Fitting a minibinder to NarL

How does one small protein cover exposed hydrophobic side chains while also satisfying the charged groups beside them? This site on NarL, a nitrate/nitrite response regulator from Bacteroidota, poses that problem: strands bearing valines and isoleucines lie next to an acidic stretch. Structures here are computed, and each verdict on binding reflects a predicted score, not a measurement.

The target sequence: MGVALHANNSHMKNTFYPDFKYPVADLSAYSLAIGVFVISLKSDEIIQFKPKDAISFKMWLEKYNVRNVDEEEC

The starting binder, 89 residues long: SKETFKAYLRALAQTRDKEAFYELAREGKKAKNAEEAAKLLKRLAKKYGKRSEKARILLLAIKKAVEEGGEEALKEVKRALEEVAAELN

Predicted complex (target, then binder):
Amino acid sequence: MGVALHANNSHMKNTFYPDFKYPVADLSAYSLAIGVFVISLKSDEIIQFKPKDAISFKMWLEKYNVRNVDEEEC
Amino acid sequence: SKETFKAYLRALAQTRDKEAFYELAREGKKAKNAEEAAKLLKRLAKKYGKRSEKARILLLAIKKAVEEGGEEALKEVKRALEEVAAELN
């Protein structure tokens, strides 16, 4: 039980996008505001990140199922 | 920066209820310092965040920037509010 759980949590805690200082495990949700990602962490802290390649970063967030709040605005 | 604030404010104005933007623009003029602006932004994030998580996140991002940048950031956000309001006209 603990080993498998630790391995999954440890993997996500060690998964980083290049030049982005937070592992994917810390991320709760994001909004994209014209090339700037406004990101809510699981700690409730808000951060901003402007990647050189916004499409690549967005795909990375989607790969790990980070919630996109822009899609909730219907 | 002012351009970053404008990006957040345009996104805020595109949430399902533009009233968050207009209330911020109207009430933001009255804020005398960064502390008052941060309290206003926190209040608006709670008020409009119930209907729009996007609005909550954007308002808190502006709040964080004002807290970190102090009076300079307050001046920038006030200028950005005026410019975005003019764009929506």

At the outset, binder residues Y8, I57, L60 and K64 face the target's strands, while T15, R16, S52, E53 and K54 gather around the target's stretch from V69 to E73. Each design is built from, and compared with, the best so far, called the parent. All replacements are in the binder.

What happens with K54→N and A61→W, both in helix 4? The design is far inferior by the score. In the parent, K54 forms a salt bridge with target D70 and rests against V69 and E73, while A61 grazes the strands. The variant cannot be placed reliably, and lost charge cannot be separated from added bulk as the cause.

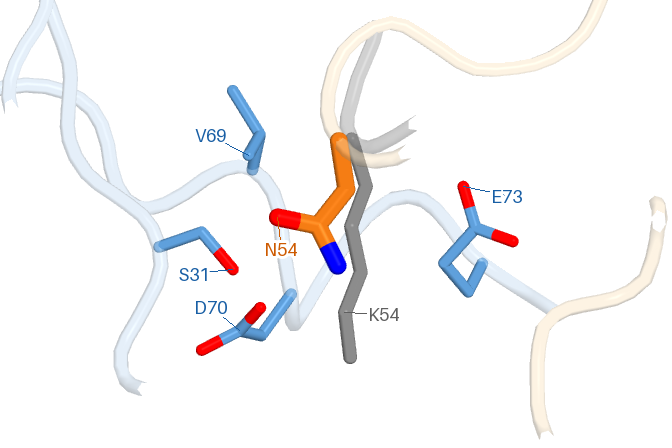
K54→N overlaid on the parent's pose near target S31, V69, D70 and E73, with the old side chain gray, the new one orange and target residues blue. Throughout, dashed lines are the polar contacts of just the one model drawn; a bond that most other predictions lack is treated as absent in the text.

How does T15→Y fare in the loop after helix 1? The modelled interface deteriorates. Threonine lies against target E73, whereas tyrosine finds no lasting partner. Binder S52 and K54 also lose touch with E73, suggesting that these neighboring contacts depend on one another.

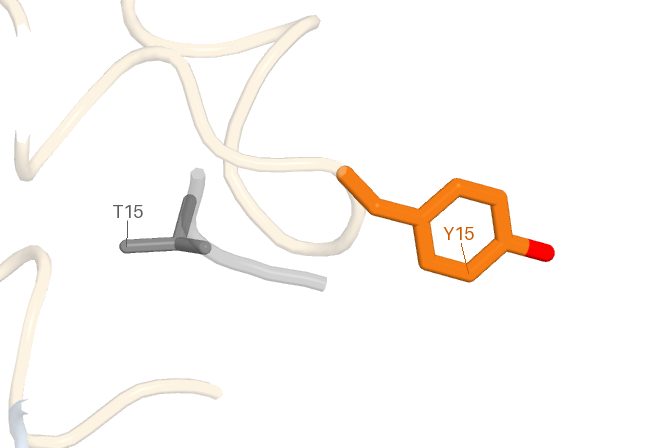
T15→Y, with the parent laid onto the new pose and no target residue near enough to draw.

What does K54→V do? It is predicted to impair binding. Valine still meets target V69 and E73 but has no charge to pair with D70. A new salt bridge between binder R56 and target D44 apparently does not make up the difference.

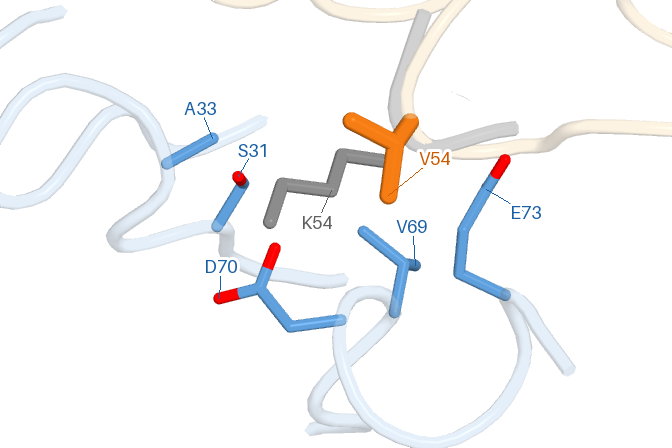
K54→V beside target S31, A33, V69, D70 and E73.

And A7→L in helix 1, together with K54→Y? This design is much less likely to bind, by the model. A7 only brushes target A33 in the parent, while replacing K54 removes the charge facing target D70. With no dependable pose for the variant, the new contacts are unknown.

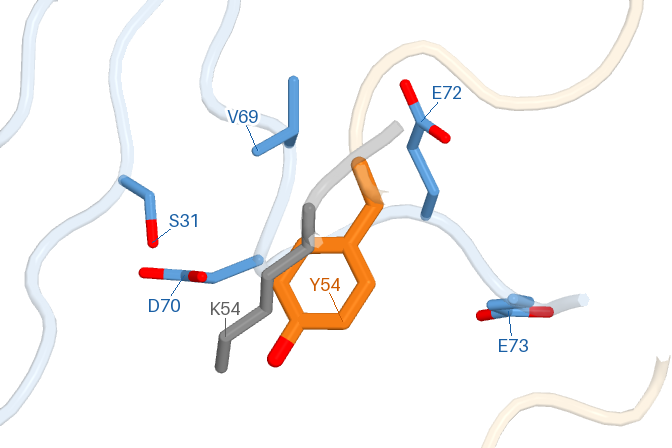
K54→Y with target S31, V69, D70, E72 and E73.

How does arginine compare with lysine, in K54→R? It is inferior by the score. The salt bridge to target D70 and the contact with V69 survive, but the contact with E73 goes, and binder Y8 leaves target V36. Shape therefore seems to matter along with charge.

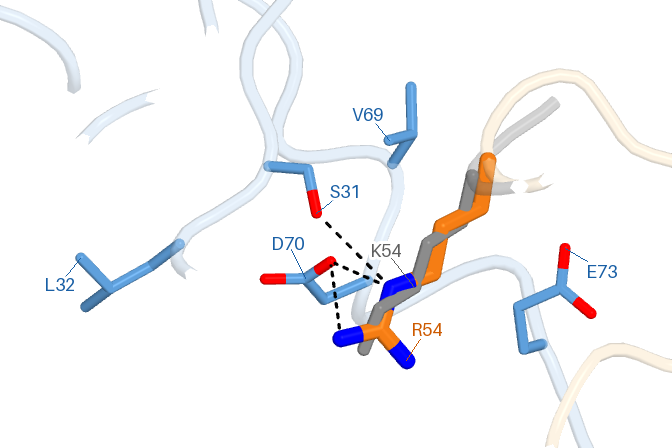
K54→R among target S31, L32, V69, D70 and E73.

What follows from I57→L in helix 4 and R79→E in helix 5? The modelled interface improves, and this design becomes the parent. Isoleucine contacts target V38, S40 and V69; leucine, branching farther from the backbone, keeps S40 and reaches A29 and Y30 instead. Position 79 has no consistent partner either way, so leucine is the more visible explanation, though neither replacement is tested alone.

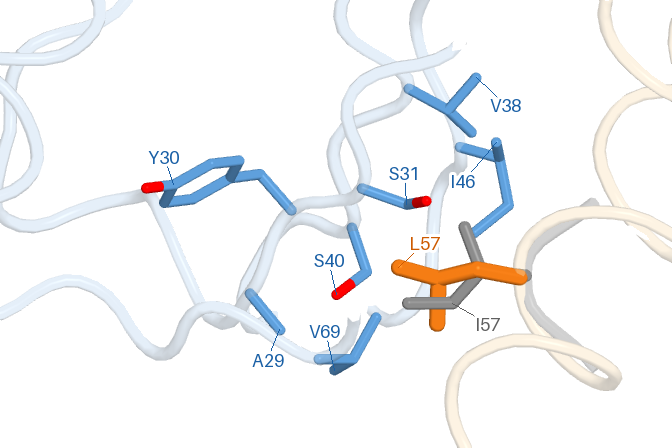
I57→L amid target A29, Y30, V38, S40 and V69.

What about the next residue along, with L58→G? Binding is predicted to be severely impaired, and no convincing complex emerges. Leucine only skims target S31 and V38, so direct contacts explain little. Glycine favors helices poorly and removes hydrophobic bulk, which may unsettle helix 4 itself.

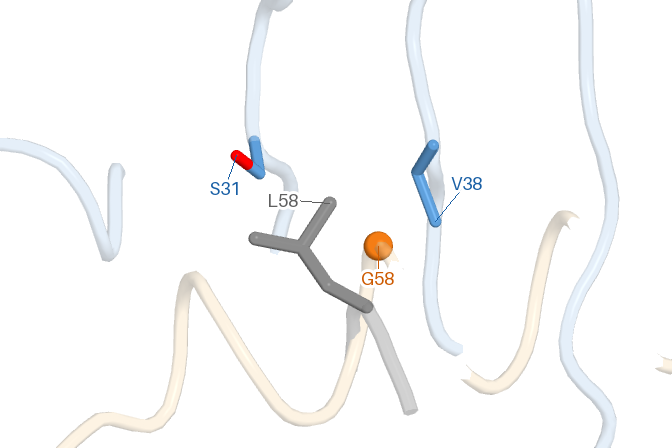
L58→G near target S31 and V38.

How does the loop respond to T15→N? The modelled interface deteriorates sharply. Asparagine loses threonine's contact with target E73, and the hydrogen bond from binder S52 to E73 disappears, as it does with tyrosine. Binder E53 pairs with target R67 but also approaches the like-charged E72. Threonine's compact, branched shape may be what suits this loop.

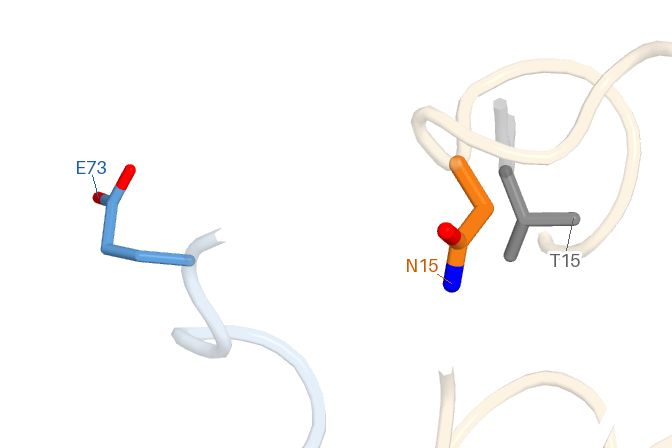
T15→N next to target E73.

What does an aromatic ring bring, in L57→F? The design is less likely to bind, by the model. Phenylalanine keeps leucine's partners and adds target S31, V38, I46 and V69. However, binder K54 loses V69, and binder E53 nears both R67 and E72 on the target. The ring perhaps gains its contacts at the expense of its neighbors' fit.

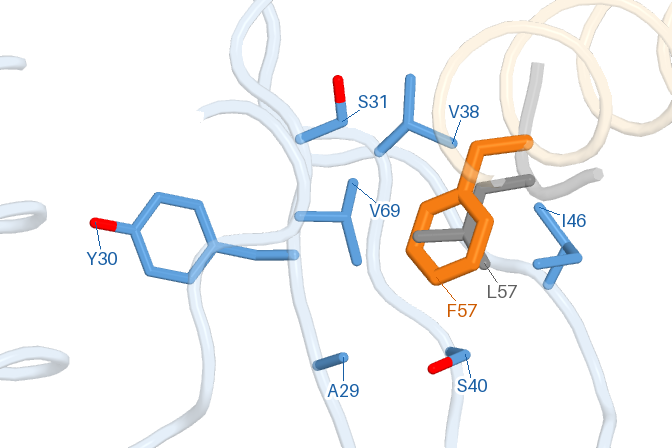
L57→F amid target A29, Y30, S31, V38, S40, I46 and V69.

What comes of D17→V in a loop and A65→S in helix 4? The pair is superior by the score, and both are carried forward. Serine's hydroxyl makes a hydrogen bond to target Q48 that alanine's methyl cannot, and binder A61 settles against Q48 too. Position 17 holds no regular contact before or after, but its contribution cannot be excluded.

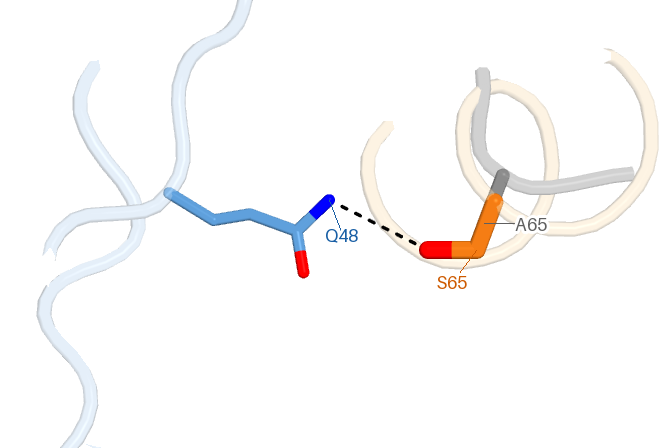
A65→S beside target Q48.

What if two serines become alanines, through S52→A in a loop and S65→A? The result is far inferior by the score. Without their hydroxyls, position 52 loses its hydrogen bond to target E73 and position 65 its bond to target Q48. Binder A61 also slips off Q48. These small polar links appear valuable, though their shares are unresolved.

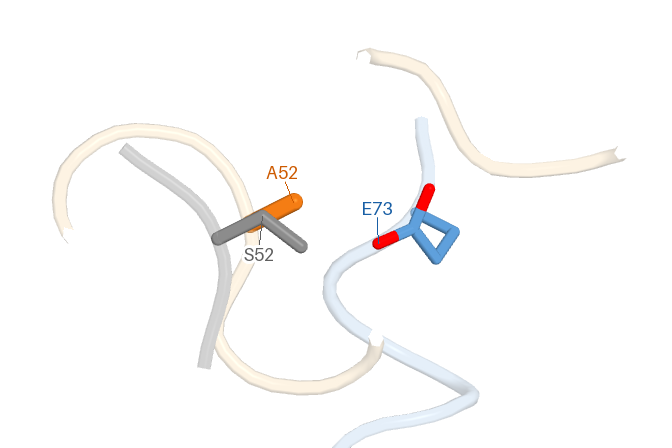
S52→A beside target E73.

Where do R16→E in the loop and E53→D in helix 4 lead? They are predicted to impair binding greatly. Glutamate keeps the backbone hydrogen bond to target E73 but loses arginine's bond to the backbone of E72, and it puts negative charge beside E73. Binder D53 gains a salt bridge with target R67 while sitting close to E72. Repulsion at either position is a plausible cause.

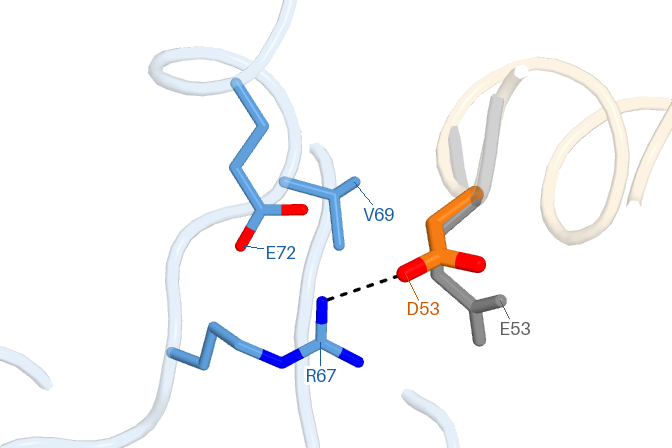
E53→D with target R67, V69 and E72.

How do Y8→T in helix 1 and E53→Q fare together? The modelled interface deteriorates markedly. Tyrosine covers target A33, V36 and V38 and hydrogen-bonds to Q48; the short threonine holds none of them, and binder A61 and S65 lose their links to Q48. Glutamine keeps target V69 but leaves R67. Uncovering the hydrophobic strand surface may account for much of the loss, although the pair does not isolate it.

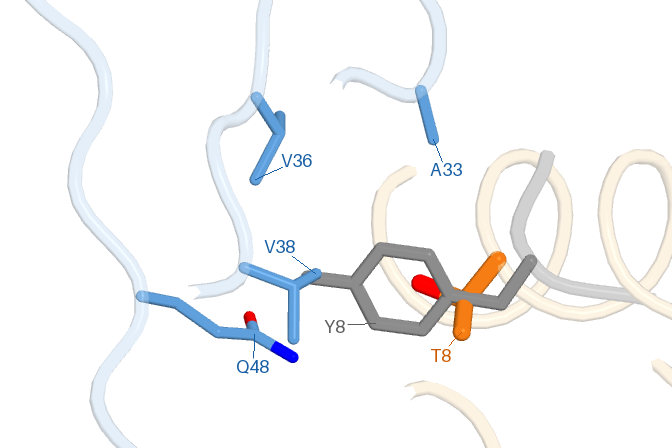
Y8→T with target A33, V36, V38 and Q48.

What about two tyrosines, T15→Y and A61→Y? By the model, this design is far less likely to bind, and its placement is uncertain. The parent's T15 meets target E73, and its A61 nestles against target V38 and Q48. A ring at 61 may lack room, as tryptophan might, but T15→Y is already unfavorable alone.

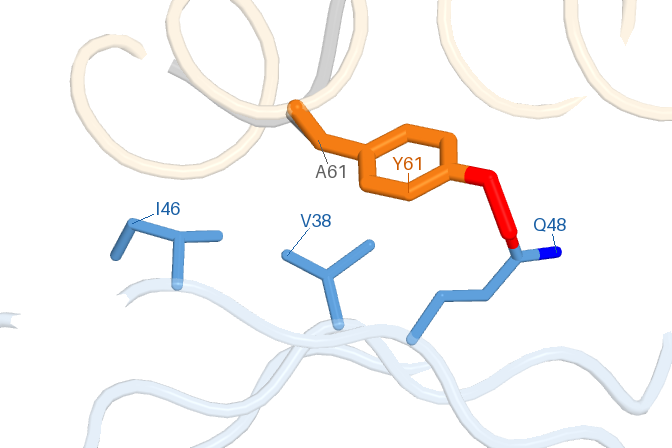
A61→Y with target V38, I46 and Q48.

What does K54→Y do by itself? It is far inferior by the score, with no trustworthy bound arrangement. Tyrosine cannot reproduce lysine's salt bridge to target D70. Since the uncharged valine costs less in an earlier parent, the rigid ring probably also fits poorly where lysine runs along target V69 and E73.

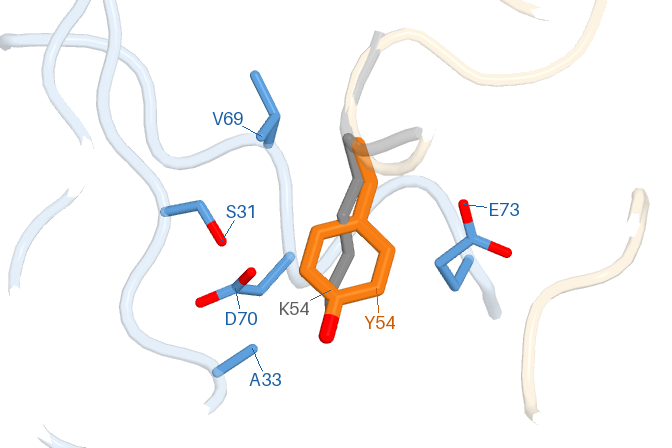
K54→Y near target S31, A33, V69, D70 and E73.

And Y8→L? This replacement is predicted to improve binding, and it joins the parent. Leucine gives up tyrosine's hydrogen bond to target Q48 and only lightly meets A33, V36, V38 and Q48. Meanwhile, binder T4 leans on and hydrogen-bonds to target K50, and the backbone of binder A61 bonds to Q48. Leucine may let the helices settle differently while retaining some hydrophobic cover that threonine cannot supply.

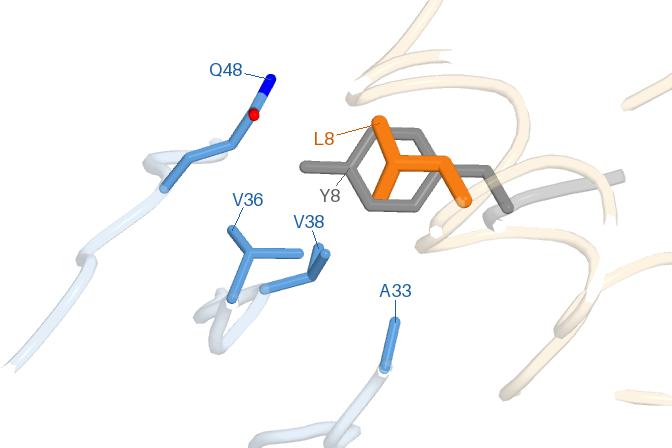
Y8→L with target A33, V36, V38 and Q48.

What happens when E53→D accompanies K54→R? The score is essentially unchanged. Arginine keeps lysine's contacts and adds hydrogen bonds to target S31 and the backbone of L32. Aspartate stays on target V69 and bridges to R67, but lies near E72. Gains and repulsion may cancel, and the parent stays.

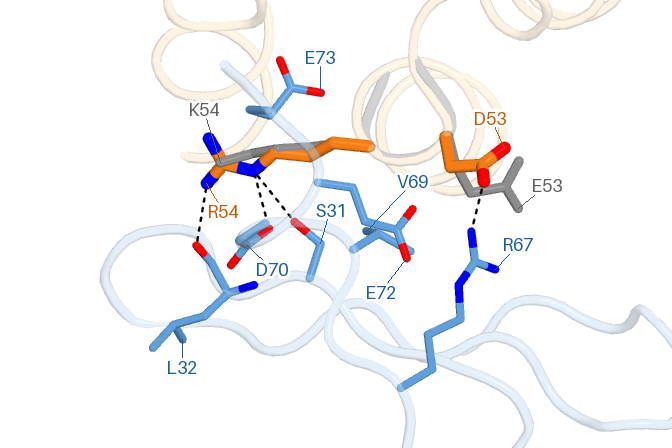
E53→D and K54→R among target S31, L32, R67, V69, D70, E72 and E73.

How does K54→Y behave alongside L60→F, also in helix 4? The design is much less likely to bind, by the model, which cannot dock it with confidence. In the parent, K54 pairs with target D70 and L60 rests on target I46. Tyrosine at 54 is severely unfavorable alone, so this says little about phenylalanine at 60.

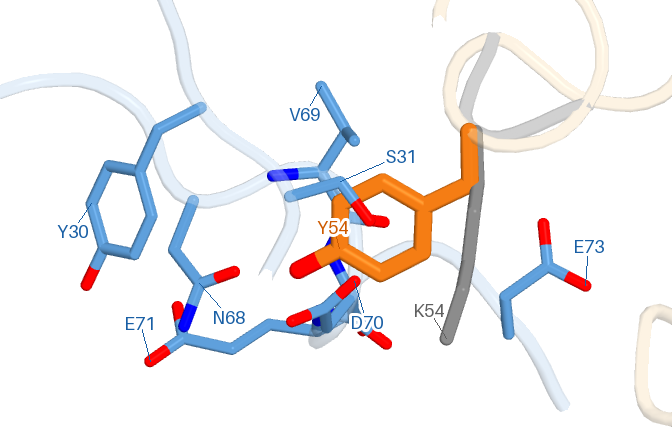
K54→Y overlaid on the parent's pose near target Y30, S31, V69, D70 and E73.

The best design overall carries Y8→L, D17→V, I57→L, A65→S and R79→E. It is far superior to the start by the score, and its interface is predicted with confidence.

Its sequence: SKETFKALLRALAQTRVKEAFYELAREGKKAKNAEEAAKLLKRLAKKYGKRSEKARLLLLAIKKSVEEGGEEALKEVKEALEEVAAELN

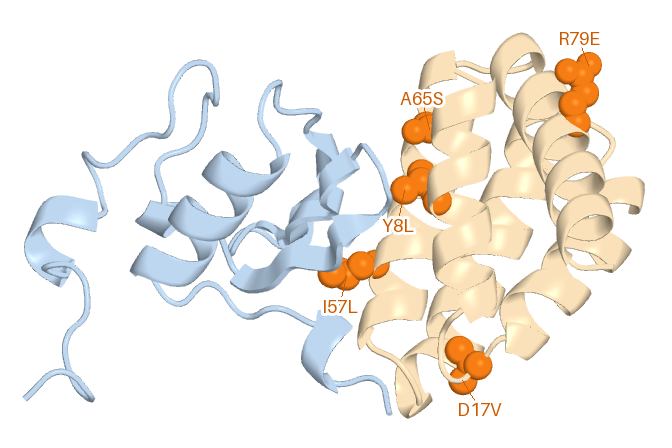
The whole final complex, with the target pale blue, the binder pale orange and side chains that differ from the start as orange spheres.

So what does this target want from a binder? Along the acidic stretch, the predictions favor lysine at binder position 54, pairing with target D70 while its carbon chain lies against V69. They also favor binder T15, R16 and S52 around target E72 and E73: a compact side chain, a positive one and a small hydrogen-bond donor.

Over the strands, they favor medium-sized aliphatic side chains: leucine at 8, at 57 against target Y30 and V69, and at 60 against target I46. Polar contacts border this patch, with binder K64 reaching target E45, binder T4 reaching target K50, and the small A61 and S65 of the binder sharing target Q48.

The predictions discourage uncharged residues at 54, especially tyrosine, along with tyrosine or asparagine at 15, phenylalanine at 57 and glycine at 58. Paired replacements suggest, less firmly, avoiding an acid at 16, a short side chain at 8, large rings at 61 and loss of the hydroxyls at 52 and 65.